# Side-chain substitutions in a nanobody designed against a NifU N-terminal domain protein

## The starting design

The target was a gammaproteobacterial protein containing a NifU N-terminal domain, from the NIF system of iron-sulfur cluster assembly. The binder was a nanobody of 119 residues.

Target sequence: MNPYSVRVREYFAEAAHAGDVAGGVSVLVDEQDVCLQFSASAEGDRVGAMRFRARACPHVIAAAEAACAALEGRPAADLIEFSARDLMDNLSVPVEKTGRILVLEDAIRALGQQVATDTGP

Starting design: QVQLVESGGGLVQAGGSLRLSCTASGRTFSILDMAWFRQAPGKEREFLATVLWSSGNAYYMDSVKGRFTISRDKGKNTVYLQMDSLKPEDTAVYYCTAFIYNGNFYDYWGQGTQVTVSS

The predicted pose of the binder on its target:
């Protein structure tokens, strides 16, 4: 069995970062057959908790889980500079669905901007 | 860069047990999952088990289910493979892998550790 096929299935089925961050900043996008919300707490210049809700294909949900697992606890700058390119390959995303992963990329970058500004008043 | 170092391999009698360990080290990285593979001489590399880093939930191939247990210690960046009821057919080089984010997503591989099960 190819570990990439296991990875998509397990991330989709057991998404540990599904949910909401109460009182955090959030971004919602609804385009290209993707309805996706990211939310996060700001802890200084870092992301604290990071969660998502999605109605999308399994690849988008797996990518959202991977992104949250990767970015939780990291500087907001890492979200602002986030690239989903490697996830497309590592999750074997079909070429016709790459636009959906770019929607996810944009949402994460927007979330990073909000985390960075939430350290204000 | 991230490095994976396996340990715990060796020679064991059939029916015996071994525990493999694999530690990820390097600068600023997040582990998403870790897994074990093996490769016997003249055979293709075989996926065995994976553990999701956040939840600790594991998935096993049927060939090892019930005999092998994968687990992780988040604080030590370490994955384990407890191998019980070992058979001569389990003789192989065992590799750990890690799906890691460090500015990019990438699968890292260890150098492997030899396990030899004598009859």
């Amino acid at each position: 069995m190819n570990p990439y096929s296991v990875r998509v299935r397990e991330y989709f089925a057991e998404a540990a970062h599904a949910g909401d961050v109460a009182g955090g900043v959030s971004v919602l996008v609804d385009e290209q057959d993707v309805c996706l919300q990211f939310s996060a707490s700001a802890e200084g210049d870092r992301v604290g908790a990071m969660r998502f809700r999605a109605r999308a294909c399994p690849h988008v949900i797996a990518a959202a889980e991977a992104a949250c697992a990767a970015l939780e606890g990291r500087p907001a700058a890492d979200l602002i500079e986030f690239s989903a390119r490697d996830l497309m390959d590592n999750l074997s995303v079909p070429v016709e669905k790459t636009g959906r992963i770019l929607v996810l990329e944009d949402a994460i970058r927007a979330l990073g901007q909000q985390v960075a500004t939430d350290t204000g008043p | 860069q991230v490095q994976l170092v396996e340990s715990g391999g060796g020679l064991v009698q059939a029916g015996g047990s071994l525990r493999l360990s694999c530690t990820a080290s390097g600068r600023t990285f997040s582990i998403l999952d870790m897994a074990w593979f093996r490769q016997a001489p003249g055979k293709e590399r075989e996926f065995l088990a994976t553990v999701l880093w956040s939840s600790g939930n594991a998935y096993y191939m049927d060939s090892v289910k019930g005999r092998f247990t994968i687990s992780r210690d988040k604080g030590k960046n370490t994955v384990y493979l407890q191998m019980d009821s070992l058979k001569p057919e389990d003789t192989a080089v065992y590799y750990c892998t890690a799906f890691i984010y460090n500015g990019n997503f990438y699968d890292y591989w260890g150098q492997g550790t030899q396990v030899t099960v004598s009859s």

Residues are numbered sequentially along each chain rather than by an antibody scheme. All structures and binding outcomes described here were computed, not measured.

The nanobody sat on a largely helical surface. Its CDR2 residues Leu52, Asn57 and Tyr59 lay along the target helix running from Val6 to Glu14, while framework residues Phe37, Phe47 and Met61 met the target's N-terminal end. In CDR1, Asp33 formed a salt bridge with target Arg7 and a hydrogen bond with Tyr11, and Ser30 and Leu32 addressed the alanine-rich helix around target Ala70. CDR3 spread Phe99, Tyr101, Phe105 and Asp107 over target residues from Tyr4 and Arg7 to Arg74 and Asn90. Each substitution was made in the running best and compared with it.

## Leu52 to Gly

In the Leu52 to Gly variant, the predicted bond with the target was far weaker than in the starting design. The CDR2 leucine had rested against target Glu10 and Tyr11, and without it the binder could not be placed reliably. Glycine probably left a gap against the helix and loosened the loop.

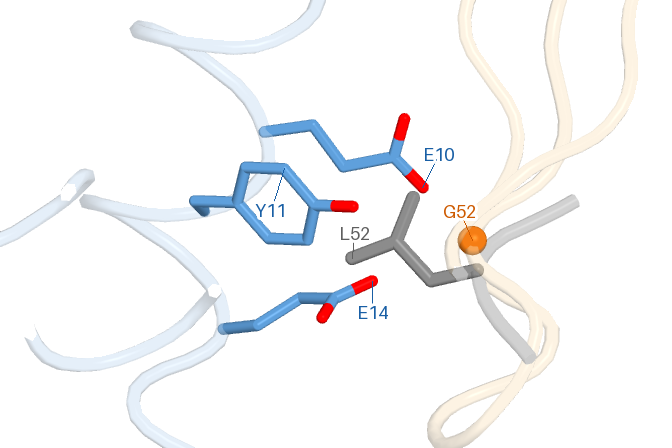
Binder Leu52 to Gly near target Glu10, Tyr11 and Glu14, with the old side chain in gray, the new in orange and target residues in blue. In every panel, a dashed line is a polar contact in that particular model; a bond that most other predictions lack is treated as absent in the text.

## Tyr101 to Thr

Given Tyr101 to Thr, the variant was expected to fall far short of the running best. The CDR3 tyrosine had covered target Ala70, Leu71 and Arg74, whereas the variant had no dependable binding mode. Threonine keeps a hydroxyl but presumably could not span this patch as a ring did.

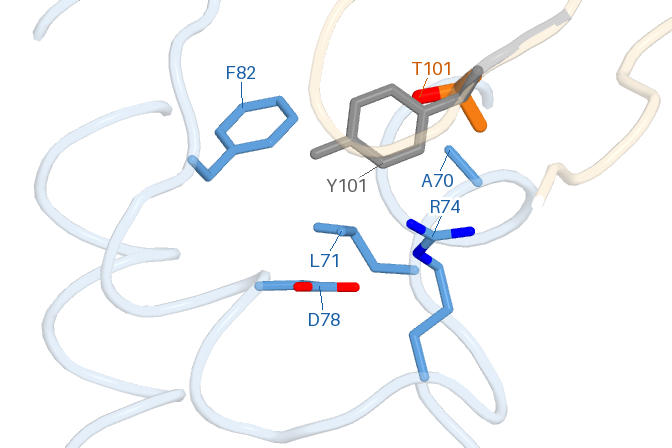
Binder Tyr101 to Thr, overlaid on the earlier design's pose, with target Ala70, Leu71, Arg74, Asp78 and Phe82.

## Ser54 to Thr

With Ser54 to Thr, the binder was predicted to hold the target more avidly. The CDR2 serine had grazed target His17 and Ala69, and threonine grazed Ala16 and His17. Elsewhere, binder Leu32 left target Ala70, and the backbone of binder Phe105 lost its hydrogen bond to Asn90. These contacts hardly explained the gain, though the added methyl may have suited the target loop. This design became the running best.

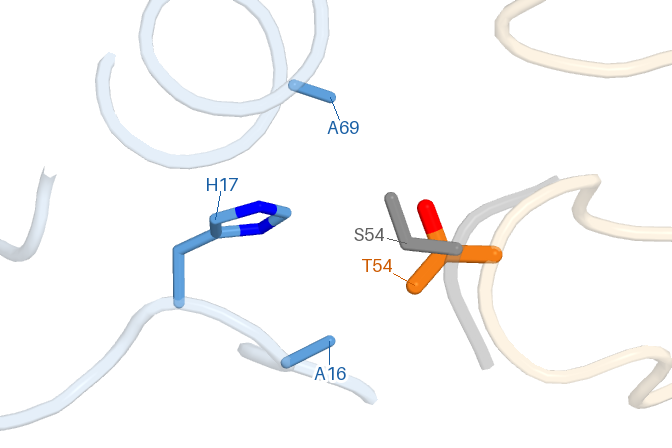
Binder Ser54 to Thr beside target Ala16, His17 and Ala69.

## Phe105 to Leu

When Phe105 to Leu was introduced, the prediction was much looser binding. The CDR3 ring had lain against target Ala70, Phe82, Asp86 and Leu87. Leucine retained Asp86 and Leu87 and added a backbone hydrogen bond to Asn90, but reached neither Ala70 nor Phe82. A new hydrogen bond from binder Tyr101 to target Asp78 did not compensate, suggesting that this largely nonpolar site needed the ring's reach.

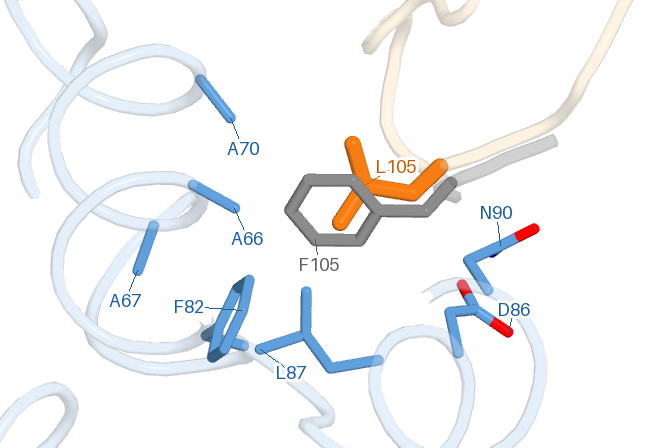
Binder Phe105 to Leu among target Ala66, Ala67, Ala70, Phe82, Asp86, Leu87 and Asn90.

## Ser30 to Glu

The computed outcome of Ser30 to Glu was a greatly destabilized complex. The CDR1 serine had only brushed target Ala70 and Arg74, yet glutamate left the binder's placement uncertain. Although an acid might have paired with Arg74, a long, charged side chain perhaps fitted poorly so near the helix.

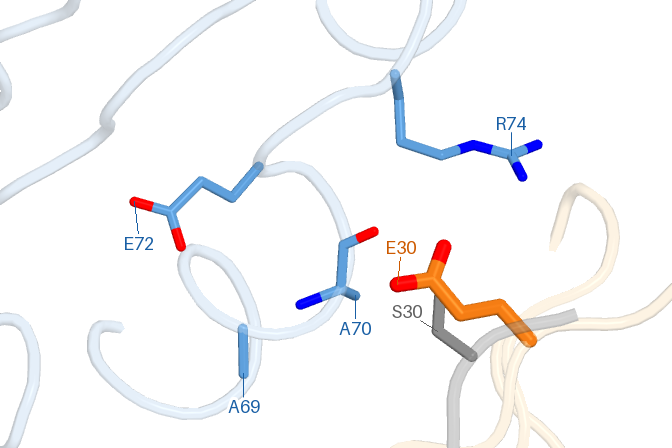
Binder Ser30 to Glu near target Ala69, Ala70, Glu72 and Arg74.

## Asn57 to Arg

The predicted affinity conferred by Asn57 to Arg exceeded that of the running best. The CDR2 asparagine had made only glancing contact with target Glu14, whereas arginine formed a salt bridge with Glu10. A long, positive side chain plausibly complemented this acidic helix face. Binder Ser30 also gained a hydrogen bond to target Arg74, and binder Asp33 settled against Tyr11. Arg57 was carried forward with Thr54.

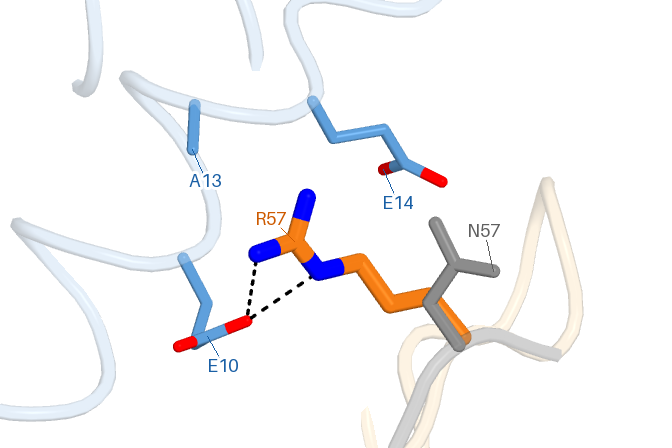
Binder Asn57 to Arg with target Glu10, Ala13 and Glu14.

## Phe99 to Tyr

In the Phe99 to Tyr variant, the modelled association was far weaker than in the running best. The CDR3 phenylalanine had nestled against target Arg7 and Asn90, but the variant yielded no credible arrangement. Since only a hydroxyl was added, the ring's tip probably lacked room or a polar partner.

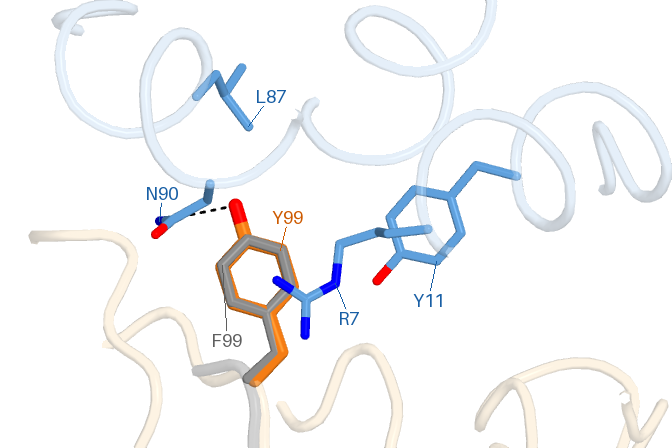
Binder Phe99 to Tyr among target Arg7, Tyr11, Leu87 and Asn90.

## Leu32 to Asn

Given Leu32 to Asn, the design was expected to bind far less well than the running best. The CDR1 leucine had contacted target Tyr11, Ala66, Ala69 and Ala70. Asparagine preserved a backbone hydrogen bond to Tyr11 and added a bond to the Ala66 backbone, but lost the nonpolar packing. An amide was apparently a poor exchange on a surface of methyl groups and an aromatic ring.

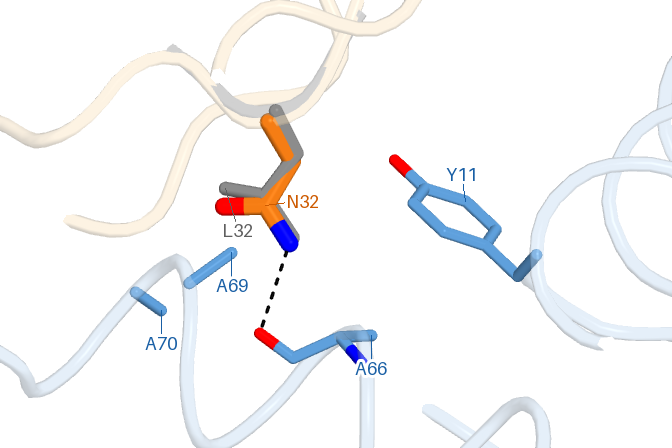
Binder Leu32 to Asn with target Tyr11, Ala66, Ala69 and Ala70.

## Thr54 to Gly

With Thr54 to Gly, the binder was predicted to engage the target much less avidly. In the running best, threonine leaned on target Ala16 and His17; glycine made no lasting contact. In CDR1, Ser30 and Leu32 lost their hydrogen bonds to target Ala70 and Tyr11, respectively. Together with the serine comparison, this suggested that a small branched side chain steadied this edge of the interface.

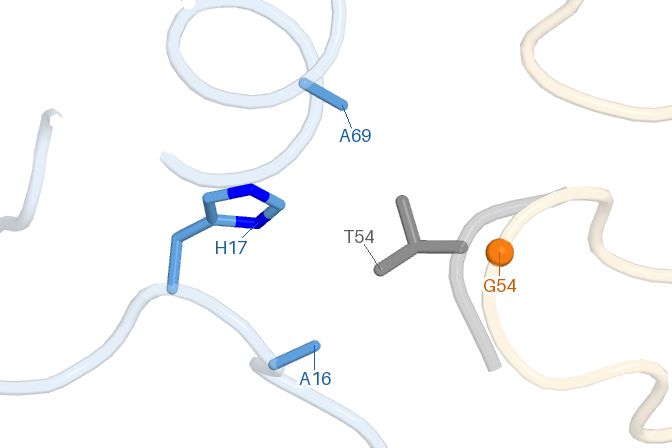
Binder Thr54 to Gly beside target Ala16, His17 and Ala69.

## Phe99 to Leu

Introducing Phe99 to Leu gave looser predicted binding. Leucine still met target Arg7 and Asn90, so the local contacts did not explain the decline, although binder Ser30, Thr54 and Phe105 lost contacts with target Ala70, His17 and Asp86, respectively. The penalty was milder than for tyrosine, consistent with a site that preferred a flat, wholly nonpolar side chain.

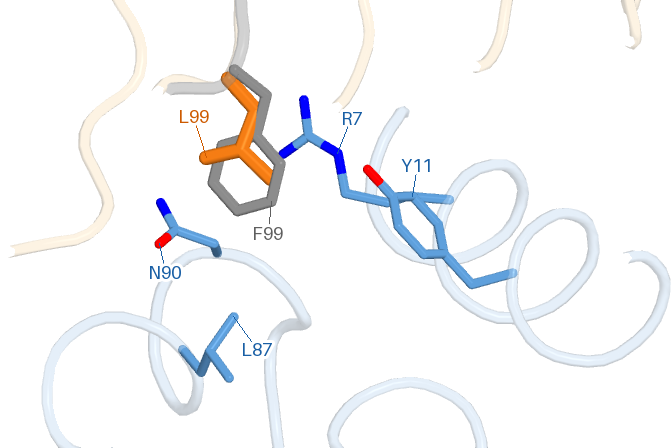
Binder Phe99 to Leu among target Arg7, Tyr11, Leu87 and Asn90.

## Ser30 to Met

Ser30 to Met was computed to destabilize the complex severely. Serine by then formed hydrogen bonds with target Arg74 and the Ala70 backbone, while methionine merely skimmed Ala69 and Ala70. The backbones of binder Tyr101 and Phe105 also lost their bonds to the target. Because this neutral residue fared poorly, as glutamate had, size or the missing hydroxyl seemed a likelier cause than charge.

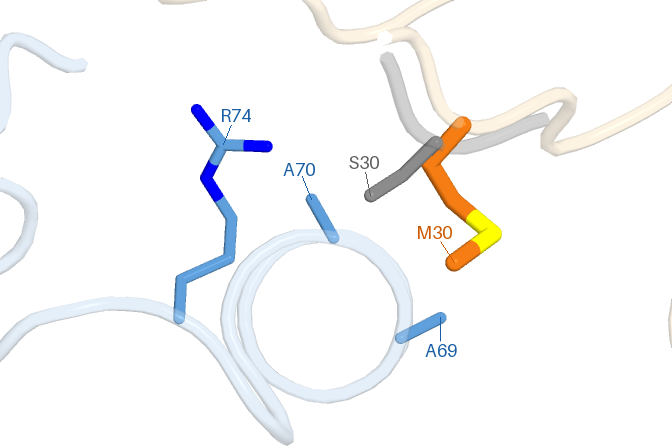
Binder Ser30 to Met near target Ala69, Ala70 and Arg74.

## Ser55 to Ala

The expected affinity with Ser55 to Ala trailed that of the running best. The CDR2 serine had both touched target Glu14 and hydrogen-bonded to it, and alanine retained only the touch. Binder Leu32 and Asp33 also lost contacts with target Tyr11. The hydroxyl was probably useful as a donor to the carboxylate.

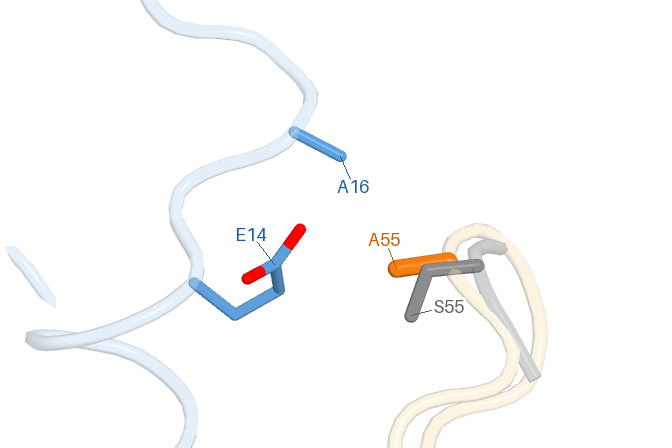
Binder Ser55 to Ala with target Glu14 and Ala16.

## Phe105 to Tyr

In the Phe105 to Tyr variant, the predicted bond with the target was much weaker than in the running best. Phenylalanine had occupied a site lined by target Ala66, Ala70, Phe82, Asp86 and Leu87; with tyrosine, no trustworthy complex emerged. The hydroxyl may have been crowded or buried without a partner.

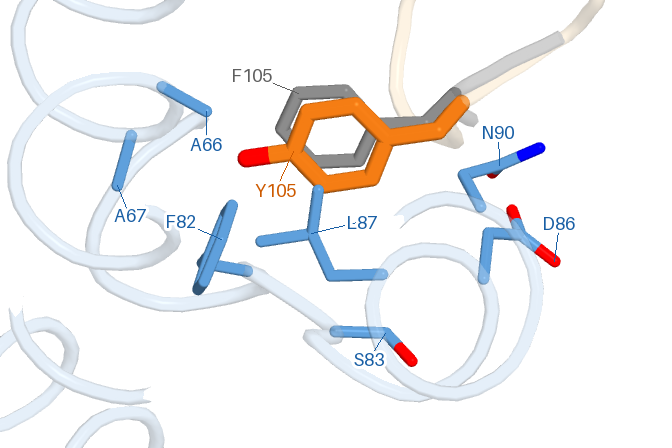
Binder Phe105 to Tyr, overlaid on the earlier design's pose, with target Ala66, Ala67, Phe82, Ser83, Asp86, Leu87 and Asn90.

## Phe105 to Trp

Given Phe105 to Trp, the variant was expected to fall well below the running best. Tryptophan kept phenylalanine's neighbors, added target Ala67 and hydrogen-bonded to the Ser83 backbone. However, the backbone bond to target Asp86 disappeared, as did the bonds from binder Ser30 and Tyr101 to Arg74. The larger ring may have entered at the expense of the surrounding fit, so more local contact did not mean better predicted binding.

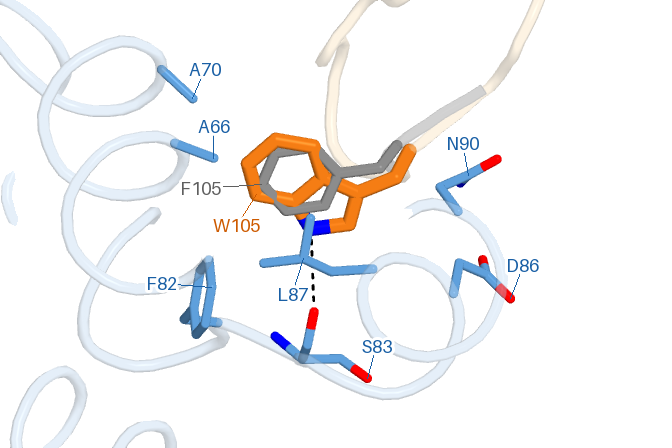
Binder Phe105 to Trp among target Ala66, Ala70, Phe82, Ser83, Asp86, Leu87 and Asn90.

## Tyr101 to His

With Tyr101 to His, the binder was predicted to bind far less avidly. Tyrosine had lain across target Ala70, Leu71 and Arg74, its backbone bonded to Arg74, but the variant's position could not be established. Like threonine, histidine probably offered too little nonpolar surface, despite being aromatic.

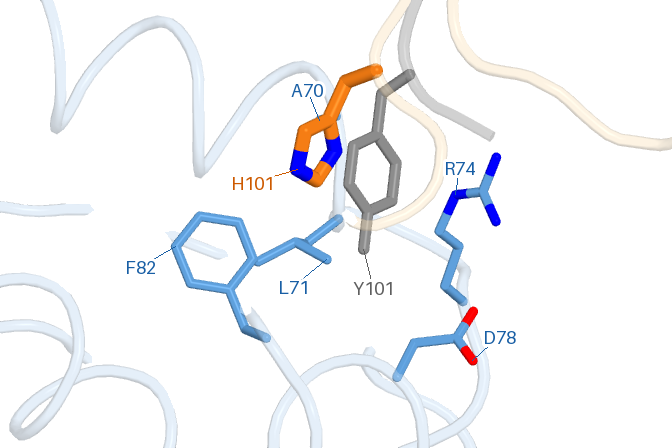
Binder Tyr101 to His, overlaid on the earlier design's pose, with target Ala70, Leu71, Arg74, Asp78 and Phe82.

## Asp107 to Asn

When Asp107 to Asn was introduced, tighter binding was predicted. The CDR3 aspartate had formed a salt bridge with target Arg7. Asparagine instead hydrogen-bonded to Arg7 and Asn90 and rested against Tyr4, although some contacts elsewhere lapsed, including that between binder Ser30 and target Arg74. With binder Asp33 also available to pair with Arg7, an amide that both donates and accepts hydrogen bonds may have served better than another charge. This design became the running best.

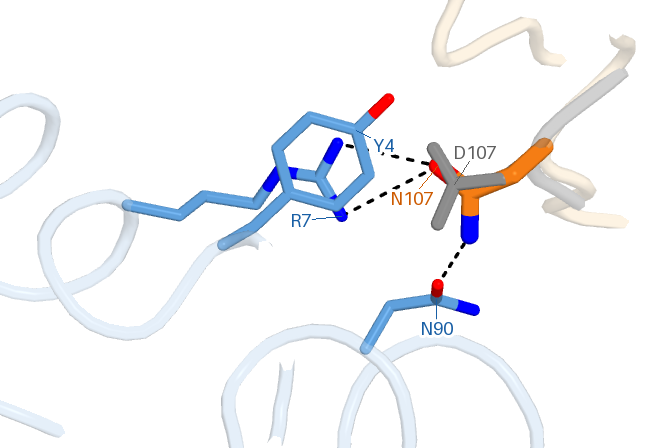
Binder Asp107 to Asn with target Tyr4, Arg7 and Asn90.

## Ser55 to Asp

The modelled effect of Ser55 to Asp was a strongly destabilized complex. Serine had bonded to target Glu14 through both backbone and side chain, whereas aspartate scarcely reached it. Like alanine, aspartate removed a donor, and repulsion between the carboxylates could explain its heavier penalty.

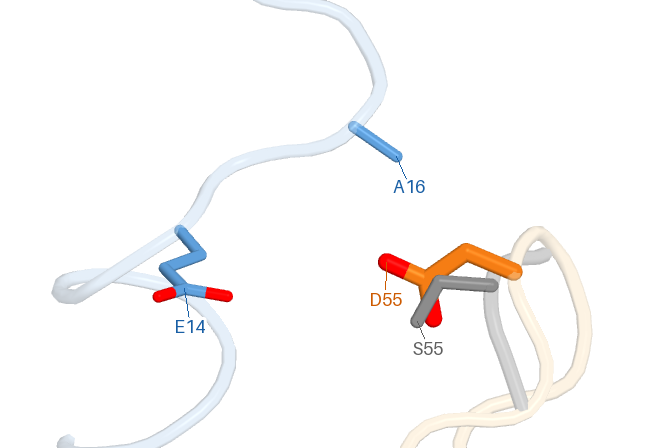
Binder Ser55 to Asp with target Glu14 and Ala16.

## Tyr59 to Pro

The computed affinity conferred by Tyr59 to Pro was below that of the running best. The CDR2 tyrosine had covered target Val6 and Glu10, and proline kept only Glu10. Binder Phe47 gained contact with target Met1, while binder Phe99 left Leu87. The lost cover over Val6, and perhaps proline's backbone constraint, could account for the decline.

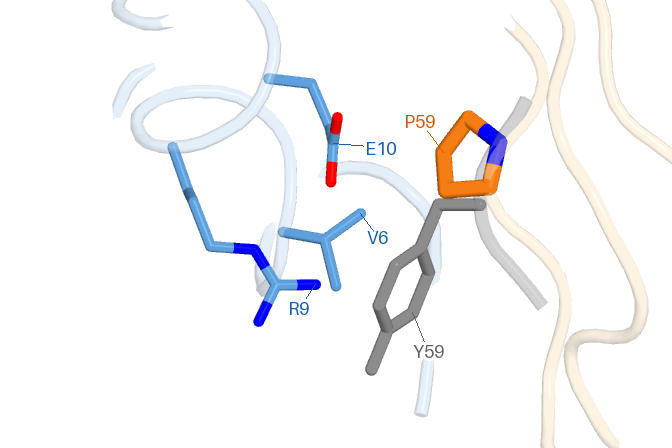
Binder Tyr59 to Pro with target Val6, Arg9 and Glu10.

## Ser30 to Trp

In the Ser30 to Trp variant, the predicted association was far weaker than in the running best. Tryptophan lay against target Arg74 but gave up serine's hydrogen bond to the Ala70 backbone. Binder Thr54, Ser55 and Phe99 also lost contacts. As with glutamate and methionine, a larger residue seemed unable to replace a short hydroxyl beside the helix.

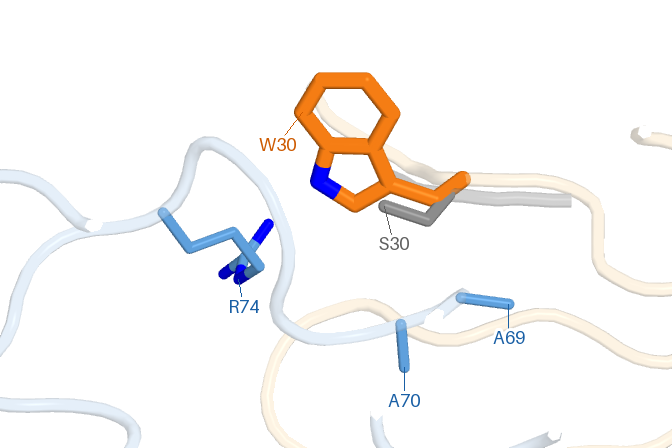
Binder Ser30 to Trp near target Ala69, Ala70 and Arg74.

## The final design

The best design overall combined Ser54 to Thr, Asn57 to Arg and Asp107 to Asn. It was predicted to bind far better than the starting design, and its interface was modelled with confidence.

Final design: QVQLVESGGGLVQAGGSLRLSCTASGRTFSILDMAWFRQAPGKEREFLATVLWTSGRAYYMDSVKGRFTISRDKGKNTVYLQMDSLKPEDTAVYYCTAFIYNGNFYNYWGQGTQVTVSS

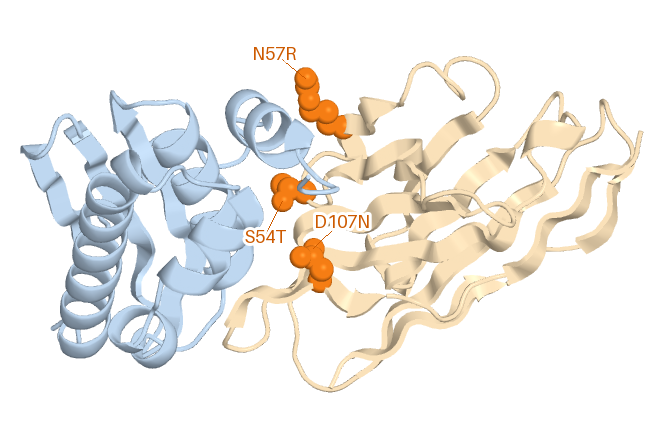
The whole final complex, with the target in pale blue, the binder in pale orange and the side chains that differ from the start as orange spheres.

## What the target wants from a binder

The predictions favored closely fitted nonpolar side chains at the center of the interface. Binder Leu32 covered target Ala69 and Ala70, Leu52 lay against Glu10, Tyr11 and Glu14, Phe99 met Arg7, Leu87 and Asn90, and Phe105 filled the site between Ala70, Phe82, Asp86 and Leu87. Large aromatic rings were preferred at binder position 101, over target Leu71 and Arg74, and at 59, over Val6.

Around this center, the predictions favored specific partners: binder Ser30 for the target Ala70 backbone, Thr54 for Ala16 and His17, Ser55 for Glu14, Arg57 for Glu10, and Asn107 for Tyr4, Arg7 and Asn90. Binder Asp33, Phe37 and Phe47 also contacted the target, but were never varied.

The predictions disfavored larger residues at binder position 30, a polar residue at 32, glycine at 52 or 54, proline at 59 and smaller side chains at 101. They also argued against removing the hydroxyl at 55, especially in exchange for an acid facing target Glu14. At binder positions 99 and 105, even close relatives of phenylalanine lowered predicted binding, which suggests that shape mattered as much as hydrophobicity.